Side-chain replacements in a minibinder against a Chryseobacterium DUF4968 domain-containing protein

The target, possibly one domain of the full protein: MSKFFFIIYMFFAGLSIHAQNFENKFQVSFQDSFQKDTVSLRIGKCEVINNKVLISREIGFTGVRVELHELNKIIVFENGNTILEKKCSFNLSKDLKFYFILNKKKSSLDINLNNGKYIGLSKNKKEGEAFILQQLKRPFEYD

The starting binder, 65 residues long: MLKFIVERTNDAQDQNGEELPSWRVFRDGRELRVQFPDMDLDEVRAKLKRYRGLDPDEPIELIEV

Predicted complex (target, then binder):
Amino acid sequence: MSKFFFIIYMFFAGLSIHAQNFENKFQVSFQDSFQKDTVSLRIGKCEVINNKVLISREIGFTGVRVELHELNKIIVFENGNTILEKKCSFNLSKDLKFYFILNKKKSSLDINLNNGKYIGLSKNKKEGEAFILQQLKRPFEYD
Amino acid sequence: MLKFIVERTNDAQDQNGEELPSWRVFRDGRELRVQFPDMDLDEVRAKLKRYRGLDPDEPIELIEV
């Protein structure tokens, strides 16, 4: 193997290790019971979802999730594709204030990450324009 | 008859912080990767039948642990 190939290989191996070390500081998943509902979400001062139409599959999955990386980078995914990346800073030692608009109704939640950094939000079928909150210390899994 | 193990969890709440019934469901020792928030067992049963493509009147067994 030429020295040139070896150097390139070590470079890519280093990038792969570096990418694997990025830690998800919290994750928000939009999950069950959305039926073409329009949602906006602001976390603190950081607007992360704006008038997004959500549709849930039977497994409780819309494909829309929000991740905080490195305390300052919000990434929004839709079906595995990045649809937003922006810098937002958070103090994770305090509750995070989530501000919602669900089909024109404003509401808010205080989220304590000590209850779990993996946050699931479902539409409350019984109240119509409210959320069900789940918090896990492990990732949500979908089939 | 299909059998599922169901375990009540306490990780779901409404916007007022009140606990809602939610479930982990297992088949053959493996947790299904399906969410069951704010459901009673009749609703869990119905969702499982839809997920598995079963007729609504086909019997399934839920074993609560």

The site combines target strands, chiefly Phe131 to Leu136, with loops around Ile59, Lys126 and the terminal residues Glu141 to Asp143. The binder meets it with two loops, around positions 11 to 15 and 33 to 38, and a helix. No binding measurement enters this review, and every structure and outcome is predicted. Replaced residues are always the binder's, and their contact partners the target's.

The first design changes alanine 12 to asparagine and arginine 50 to histidine. Ala12 grazes target Ile132, Leu133 and Gln134, while Arg50, on the helix, forms a salt bridge with Glu58. The predicted grip loosens sharply, and no reliable pose emerges. Losing the bridge may matter, since histidine is mostly uncharged, but neither replacement is isolated.

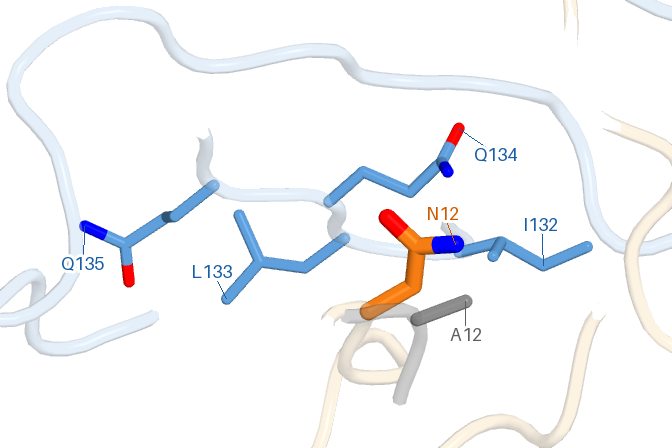
Alanine 12 to asparagine, overlaid on the earlier pose near target Ile132 to Gln135, with the old side chain gray, the new orange and target residues blue. These views use one predicted model apiece and draw its polar contacts as dashes; the description keeps to bonds found in a majority of the models.

The next design changes glutamine 35 to tryptophan and tyrosine 51 to valine. Gln35 hydrogen-bonds to the target backbone at Ile59 and Glu141, and helix residue Tyr51 rests on Ile59 and bonds to Asp143. The computed verdict is a badly impaired binder. It cannot be placed with confidence, perhaps because tryptophan crowds the loop or valine lacks tyrosine's reach and hydroxyl.

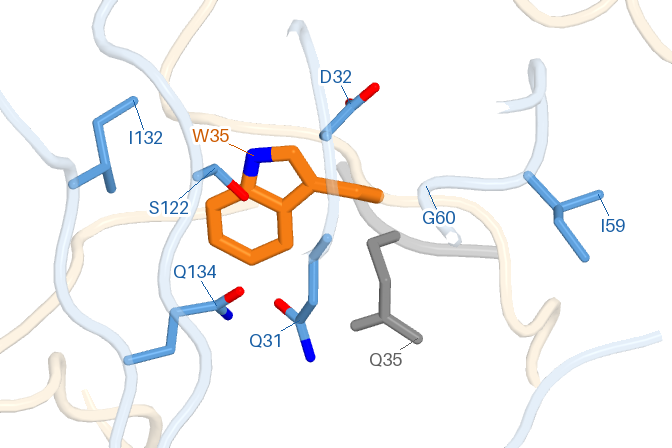
Glutamine 35 to tryptophan, overlaid on the earlier pose near target Gln31, Ile59 and Gly60.

Aspartate 11 to glutamate comes with arginine 33 to tyrosine. Asp11 hydrogen-bonds to target Gln134 and Gln135 and touches Leu136. Arg33 lies along Glu141 to Asp143, with a salt bridge to the former and a backbone bond to the latter. With these in place, the target is predicted to be engaged worse than by the running best. Glu11 trades the Gln134 bond for a bridge to Arg138, while Tyr33 keeps the packing but neither polar link. Either loss could contribute.

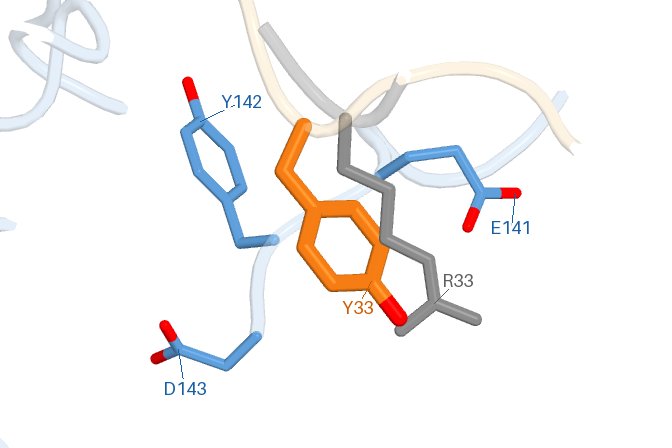
Arginine 33 to tyrosine beside target Glu141, Tyr142 and Asp143.

Glutamine 35 to leucine removes the amide that bonds to the backbone of target Glu141. The modelled grip tightens, and this design becomes the running best. Leu35 keeps the backbone pairing with Ile59 and nestles against Gln31, Gly60 and Tyr142, suggesting that moderate nonpolar bulk is worth more here than the lost bond. Nearby, binder Pro37 now meets Asp32, and the backbone of binder Asp38 bonds to Lys126.

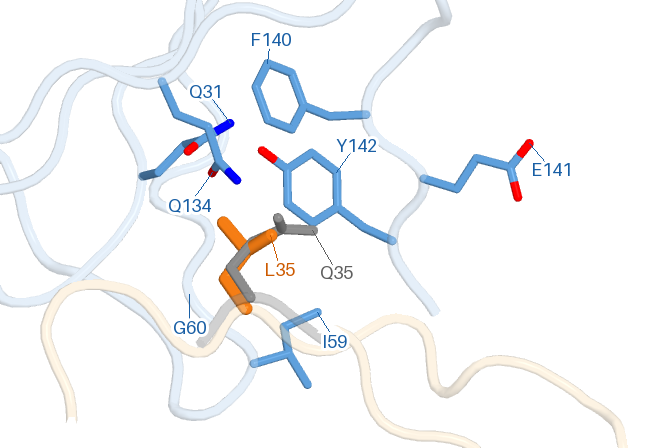
Glutamine 35 to leucine among target Gln31, Ile59, Gly60 and Tyr142.

With Leu35 carried forward, a design changes aspartate 11 to asparagine and glutamate 43 to glycine. Asp11 contacts target Gln134 to Leu136, and Glu43, on the helix, pairs with Lys126. The predicted verdict is an impaired binder. Asn11 retains only Gln134, Gly43 makes no lasting contact, and binder Asp38 loses its backbone bond. Glycine may also destabilize the helix.

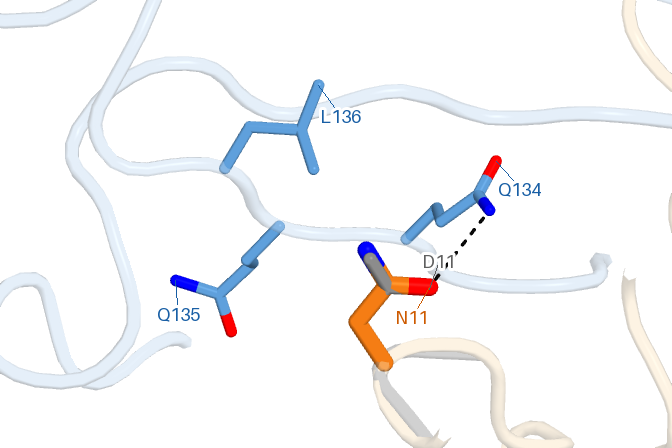
Aspartate 11 to asparagine beside target Gln134, Gln135 and Leu136.

Alanine 12 to valine enlarges a loop residue resting on target Gln134. In the model, the target is engaged far worse than by the running best. Val12 adds contact with Ile132, but binder Gln13 and Asp38 lose their packing against Leu133 and Ile132, respectively. The branched side chain may disturb its neighbours in this sequence context.

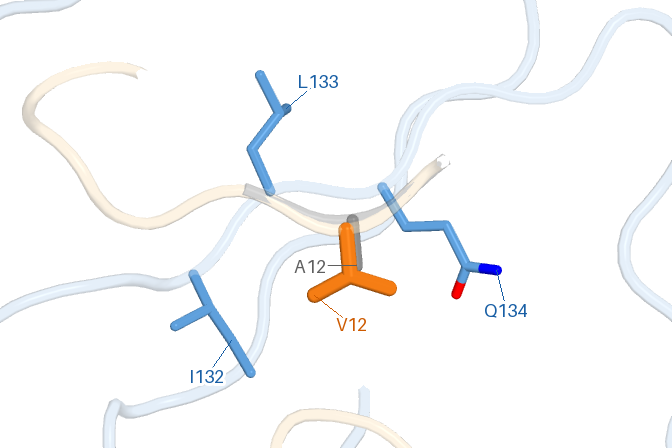
Alanine 12 to valine beside target Ile132, Leu133 and Gln134.

Arginine 33 to asparagine shortens the side chain that lies along the target's tail and, in the running best, bridges to Asp143. The predicted grip loosens greatly. Asn33 touches only Glu141, and binder Val34 and Leu35 both lose their hold on Ile59. A long, positive residue here probably keeps the whole loop seated.

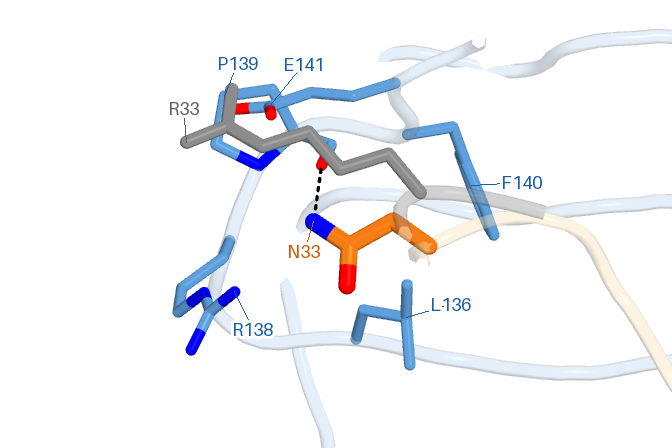
Arginine 33 to asparagine near target Arg138 to Glu141, with the old binder overlaid on the new pose.

Glutamate 43 to glutamine neutralizes the helix's partner for target Lys126. The computed verdict is an impaired binder. Gln43 finds no stable contact, and binder Asp38 again loses its backbone bond to Lys126. Since size hardly changes, charge seems the useful feature, which also fits the glycine variant.

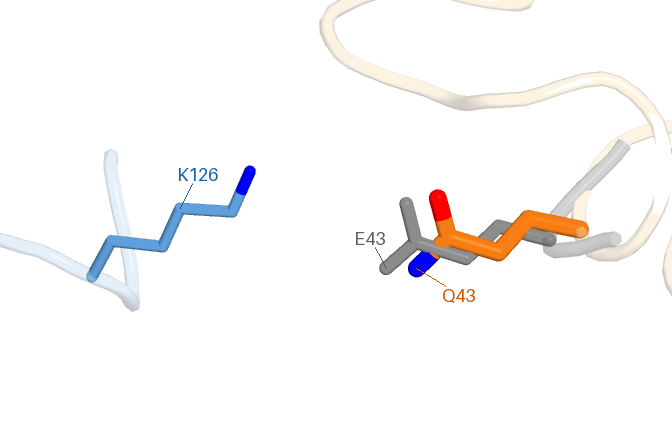
Glutamate 43 to glutamine near target Lys126.

Serine 22 to threonine accompanies arginine 33 to tyrosine. Loop residue Ser22 only brushes target Gln134, whereas Arg33 spans Glu141 to Asp143. Predicted engagement falls far below that of the running best. Thr22 stays peripheral, Tyr33 holds only Tyr142, and the binder shifts, breaking its bonds from Asp11 to Gln134 and from Gln13 to Leu133. The missing arginine is the likelier cause, though it is not isolated.

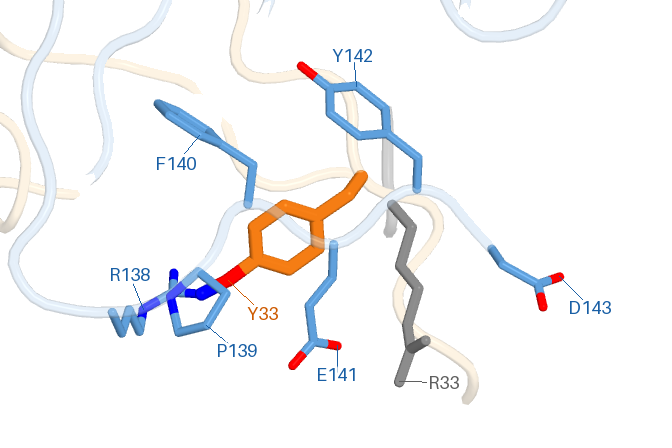
Arginine 33 to tyrosine beside target Arg138 to Asp143.

Another design combines glutamine 15 to isoleucine with arginine 33 to tyrosine. Arg33 holds the target's tail, while Gln15 sits against Leu109, Ala130 and Phe131 and bonds to Ser107 and the Phe131 backbone. The modelled grip loosens severely, leaving no dependable pose. An isoleucine side chain cannot make those bonds, so both loops may lose an anchor.

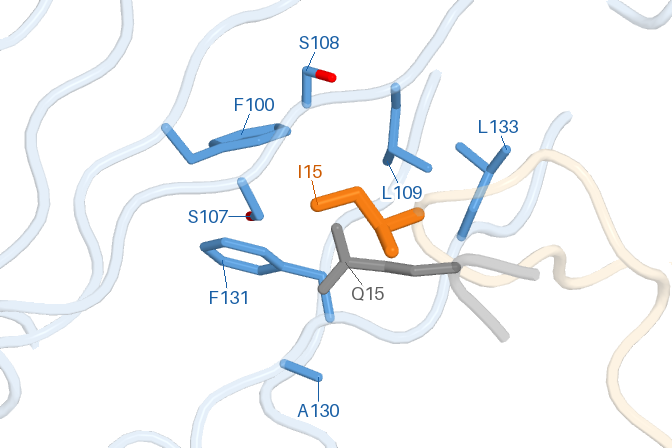
Glutamine 15 to isoleucine, overlaid on the earlier pose near target Ser107, Leu109 and Phe131.

Arginine 33 to glutamate reverses the charge facing target Glu141 and Asp143. The predicted verdict is a severely impaired binder. No trustworthy pose is available, but repulsion from the acidic tail is a natural explanation.

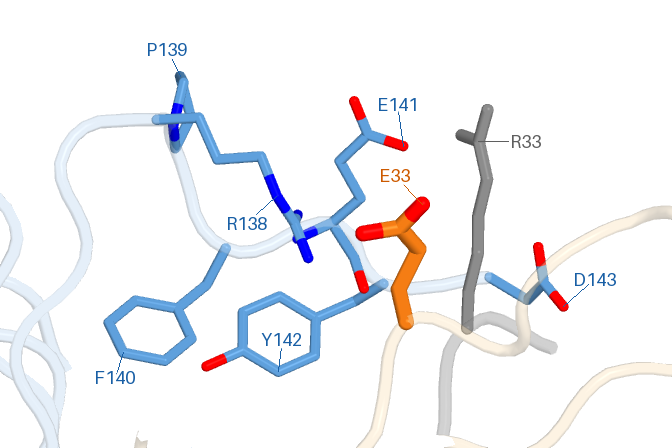
Arginine 33 to glutamate, overlaid on the earlier pose near target Arg138 to Asp143.

Valine 34 to serine puts a small polar group where the loop leans on target Ile59. The target is expected to be engaged far worse than by the running best. The Ser34 backbone bonds to Gln134 instead, binder Arg33 leaves Asp143, and Leu35 loses its backbone pairing with Ile59. Valine's hydrophobic contact seems to keep the loop in register.

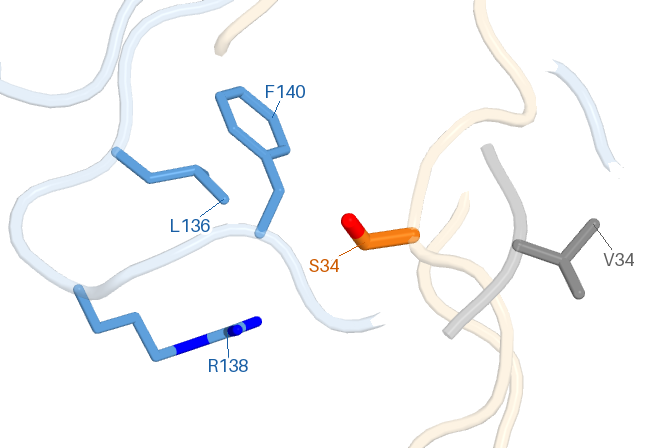
Valine 34 to serine near target Leu136, Arg138 and Phe140, with the old binder overlaid on the new pose.

Aspartate 14 to methionine is paired with arginine 30 to leucine, both in loops. Asp14 skims target Asn124 and Phe131, and Arg30 has no regular partner. The computed grip loosens markedly. Met14 reaches Glu129, but binder Arg33 loses its packing with Asp143, and Leu35 its links to Ile59 and Gly60. The contacts do not reveal which replacement disturbs that loop.

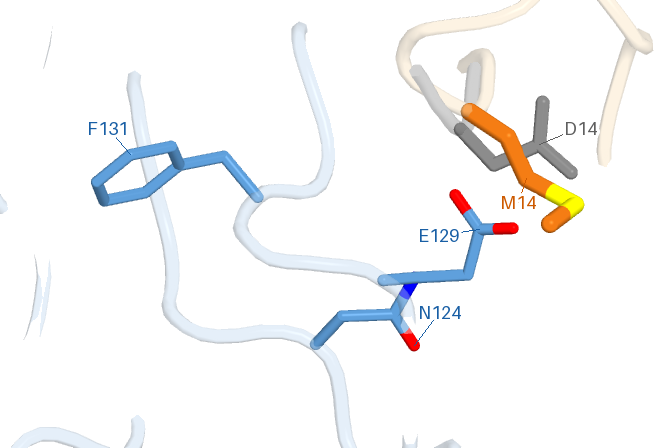
Aspartate 14 to methionine near target Asn124, Glu129 and Phe131.

Valine 34 to proline and leucine 35 to arginine alter the pair that contacts target Ile59, Gln31, Gly60 and Tyr142. The modelled verdict is a greatly impaired binder, with no convincing pose. Proline may distort the backbone, and arginine may fit poorly in leucine's niche.

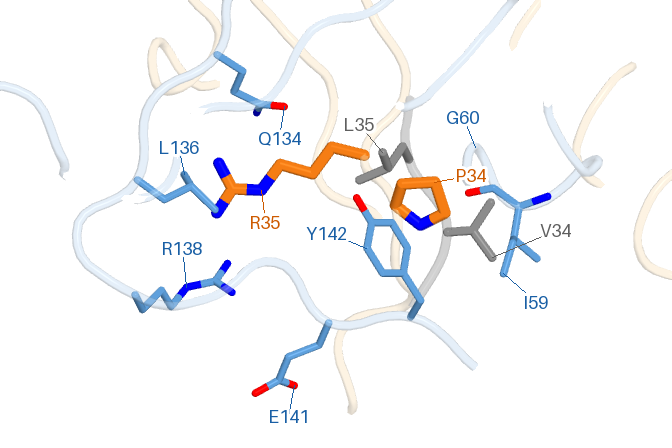
Valine 34 to proline and leucine 35 to arginine, overlaid on the earlier pose near target Ile59, Gly60 and Tyr142.

Threonine 9 to phenylalanine changes a loop residue in faint contact with target Gln134. Predicted engagement is far worse than for the running best, and the pose is uncertain. The ring may not fit, but so slight an original contact explains little.

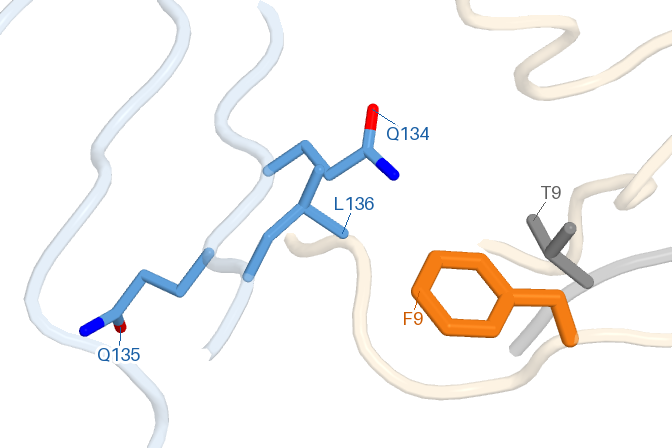
Threonine 9 to phenylalanine, overlaid on the earlier pose near target Gln134 to Leu136.

Alanine 12 to valine returns alongside glutamate 18 to lysine. Ala12 rests on target Gln134, and loop residue Glu18 makes no sustained contact. The predicted grip tightens, and both replacements join the running best. Val12 stays on Gln134, Lys18 has no steady partner, and target Lys126 loses its links to binder Glu43 and the Asp38 backbone, so the contacts do not explain the gain. Because valine alone fares badly, Lys18 appears to make the difference, perhaps through loop shape or longer-range electrostatics.

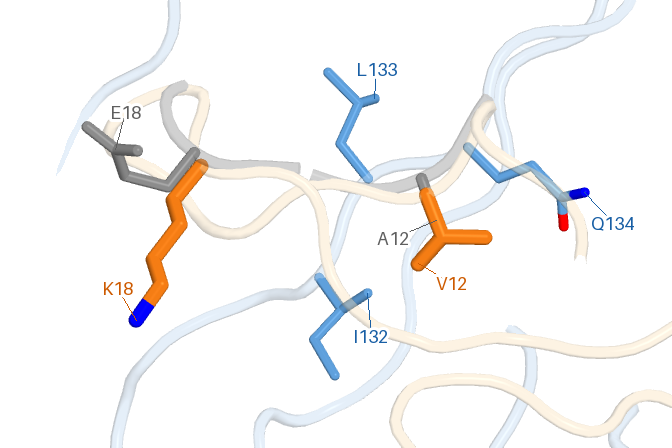
Alanine 12 to valine and glutamate 18 to lysine, with target Ile132 to Gln134.

Arginine 27 to glutamine comes with arginine 33 to lysine. Loop residue Arg27 has no consistent target contact, while Arg33 now bridges to Glu141 and bonds through its backbone to Asp143. The computed verdict is an improved binder, and both replacements are kept. Lys33 preserves the packing along the tail and the backbone bonds, though not the salt bridge. Lysine's length and charge seem sufficient, but the gain cannot be assigned to either replacement.

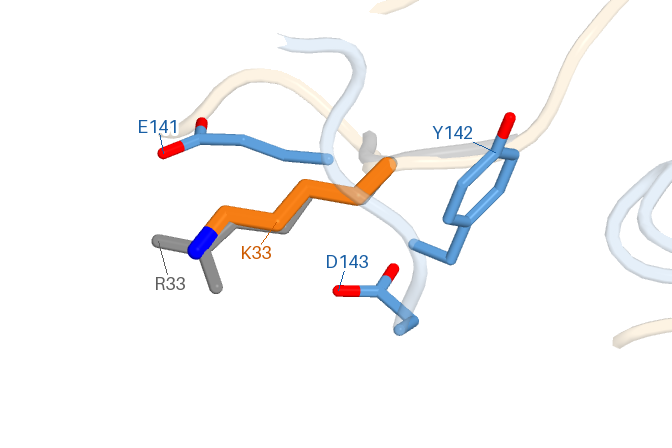
Arginine 33 to lysine beside target Glu141, Tyr142 and Asp143.

Leucine 35 to proline is combined with methionine 39 to arginine. Leu35 touches target Gln31, Gly60 and Tyr142 and pairs with the Ile59 backbone, while loop residue Met39 grazes Asp32 and Lys125. The target is predicted to be engaged far worse than by the running best. Pro35, which has no backbone amide hydrogen, loses the Ile59 bond as well as contact with Gln31. Arg39 bridges to Asp32 but sits close to positive Lys125. Either replacement could be costly.

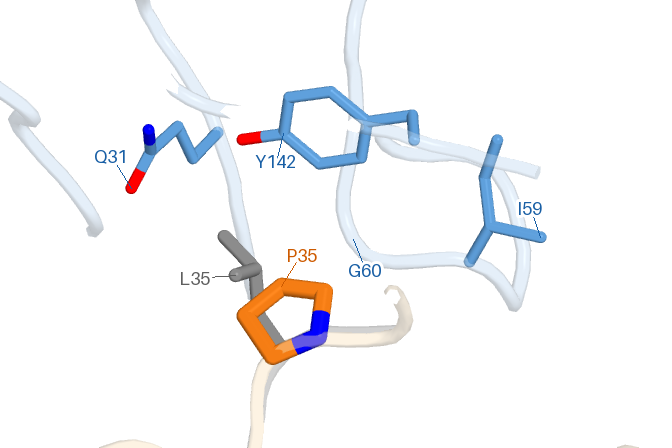
Leucine 35 to proline among target Gln31, Ile59, Gly60 and Tyr142.

The best design overall carries Val12, Lys18, Gln27, Lys33 and Leu35. It is predicted to bind far better than the start, with a confidently modelled interface.

Its sequence: MLKFIVERTNDVQDQNGKELPSWRVFQDGRELKVLFPDMDLDEVRAKLKRYRGLDPDEPIELIEV

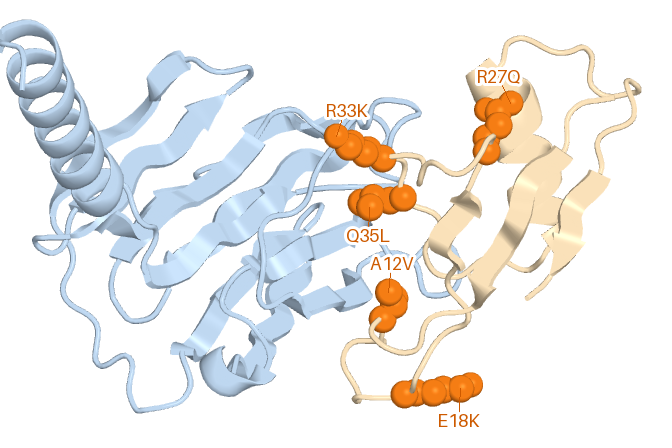
The final complex, with the target pale blue, the binder pale orange and side chains that differ from the start as orange spheres.

The predictions favor a binder whose positions 33 to 35 link the target's acidic tail to Ile59. That means a long, positive side chain at 33, a hydrophobic valine at 34, and leucine at 35 with its backbone free to hydrogen-bond. Along the target strands, the favored designs keep Asp11 bonded to Gln134, the Gln13 backbone paired with Leu133, and the Gln15 amide against Phe131, although none of these is tested alone. On the helix, they keep an acid at 43 near target Lys125 and Lys126, basic residues at 47 and 50 facing Asp32 and Glu58, and Tyr51 reaching Asp143. Binder Val12 is favored only together with Lys18. The predictions argue against neutral or acidic residues at 33, serine at 34, an uncharged residue at 43 and phenylalanine at 9. Less certainly, because they come only in paired replacements, they also disfavor proline at 34 or 35 and tryptophan or arginine at 35.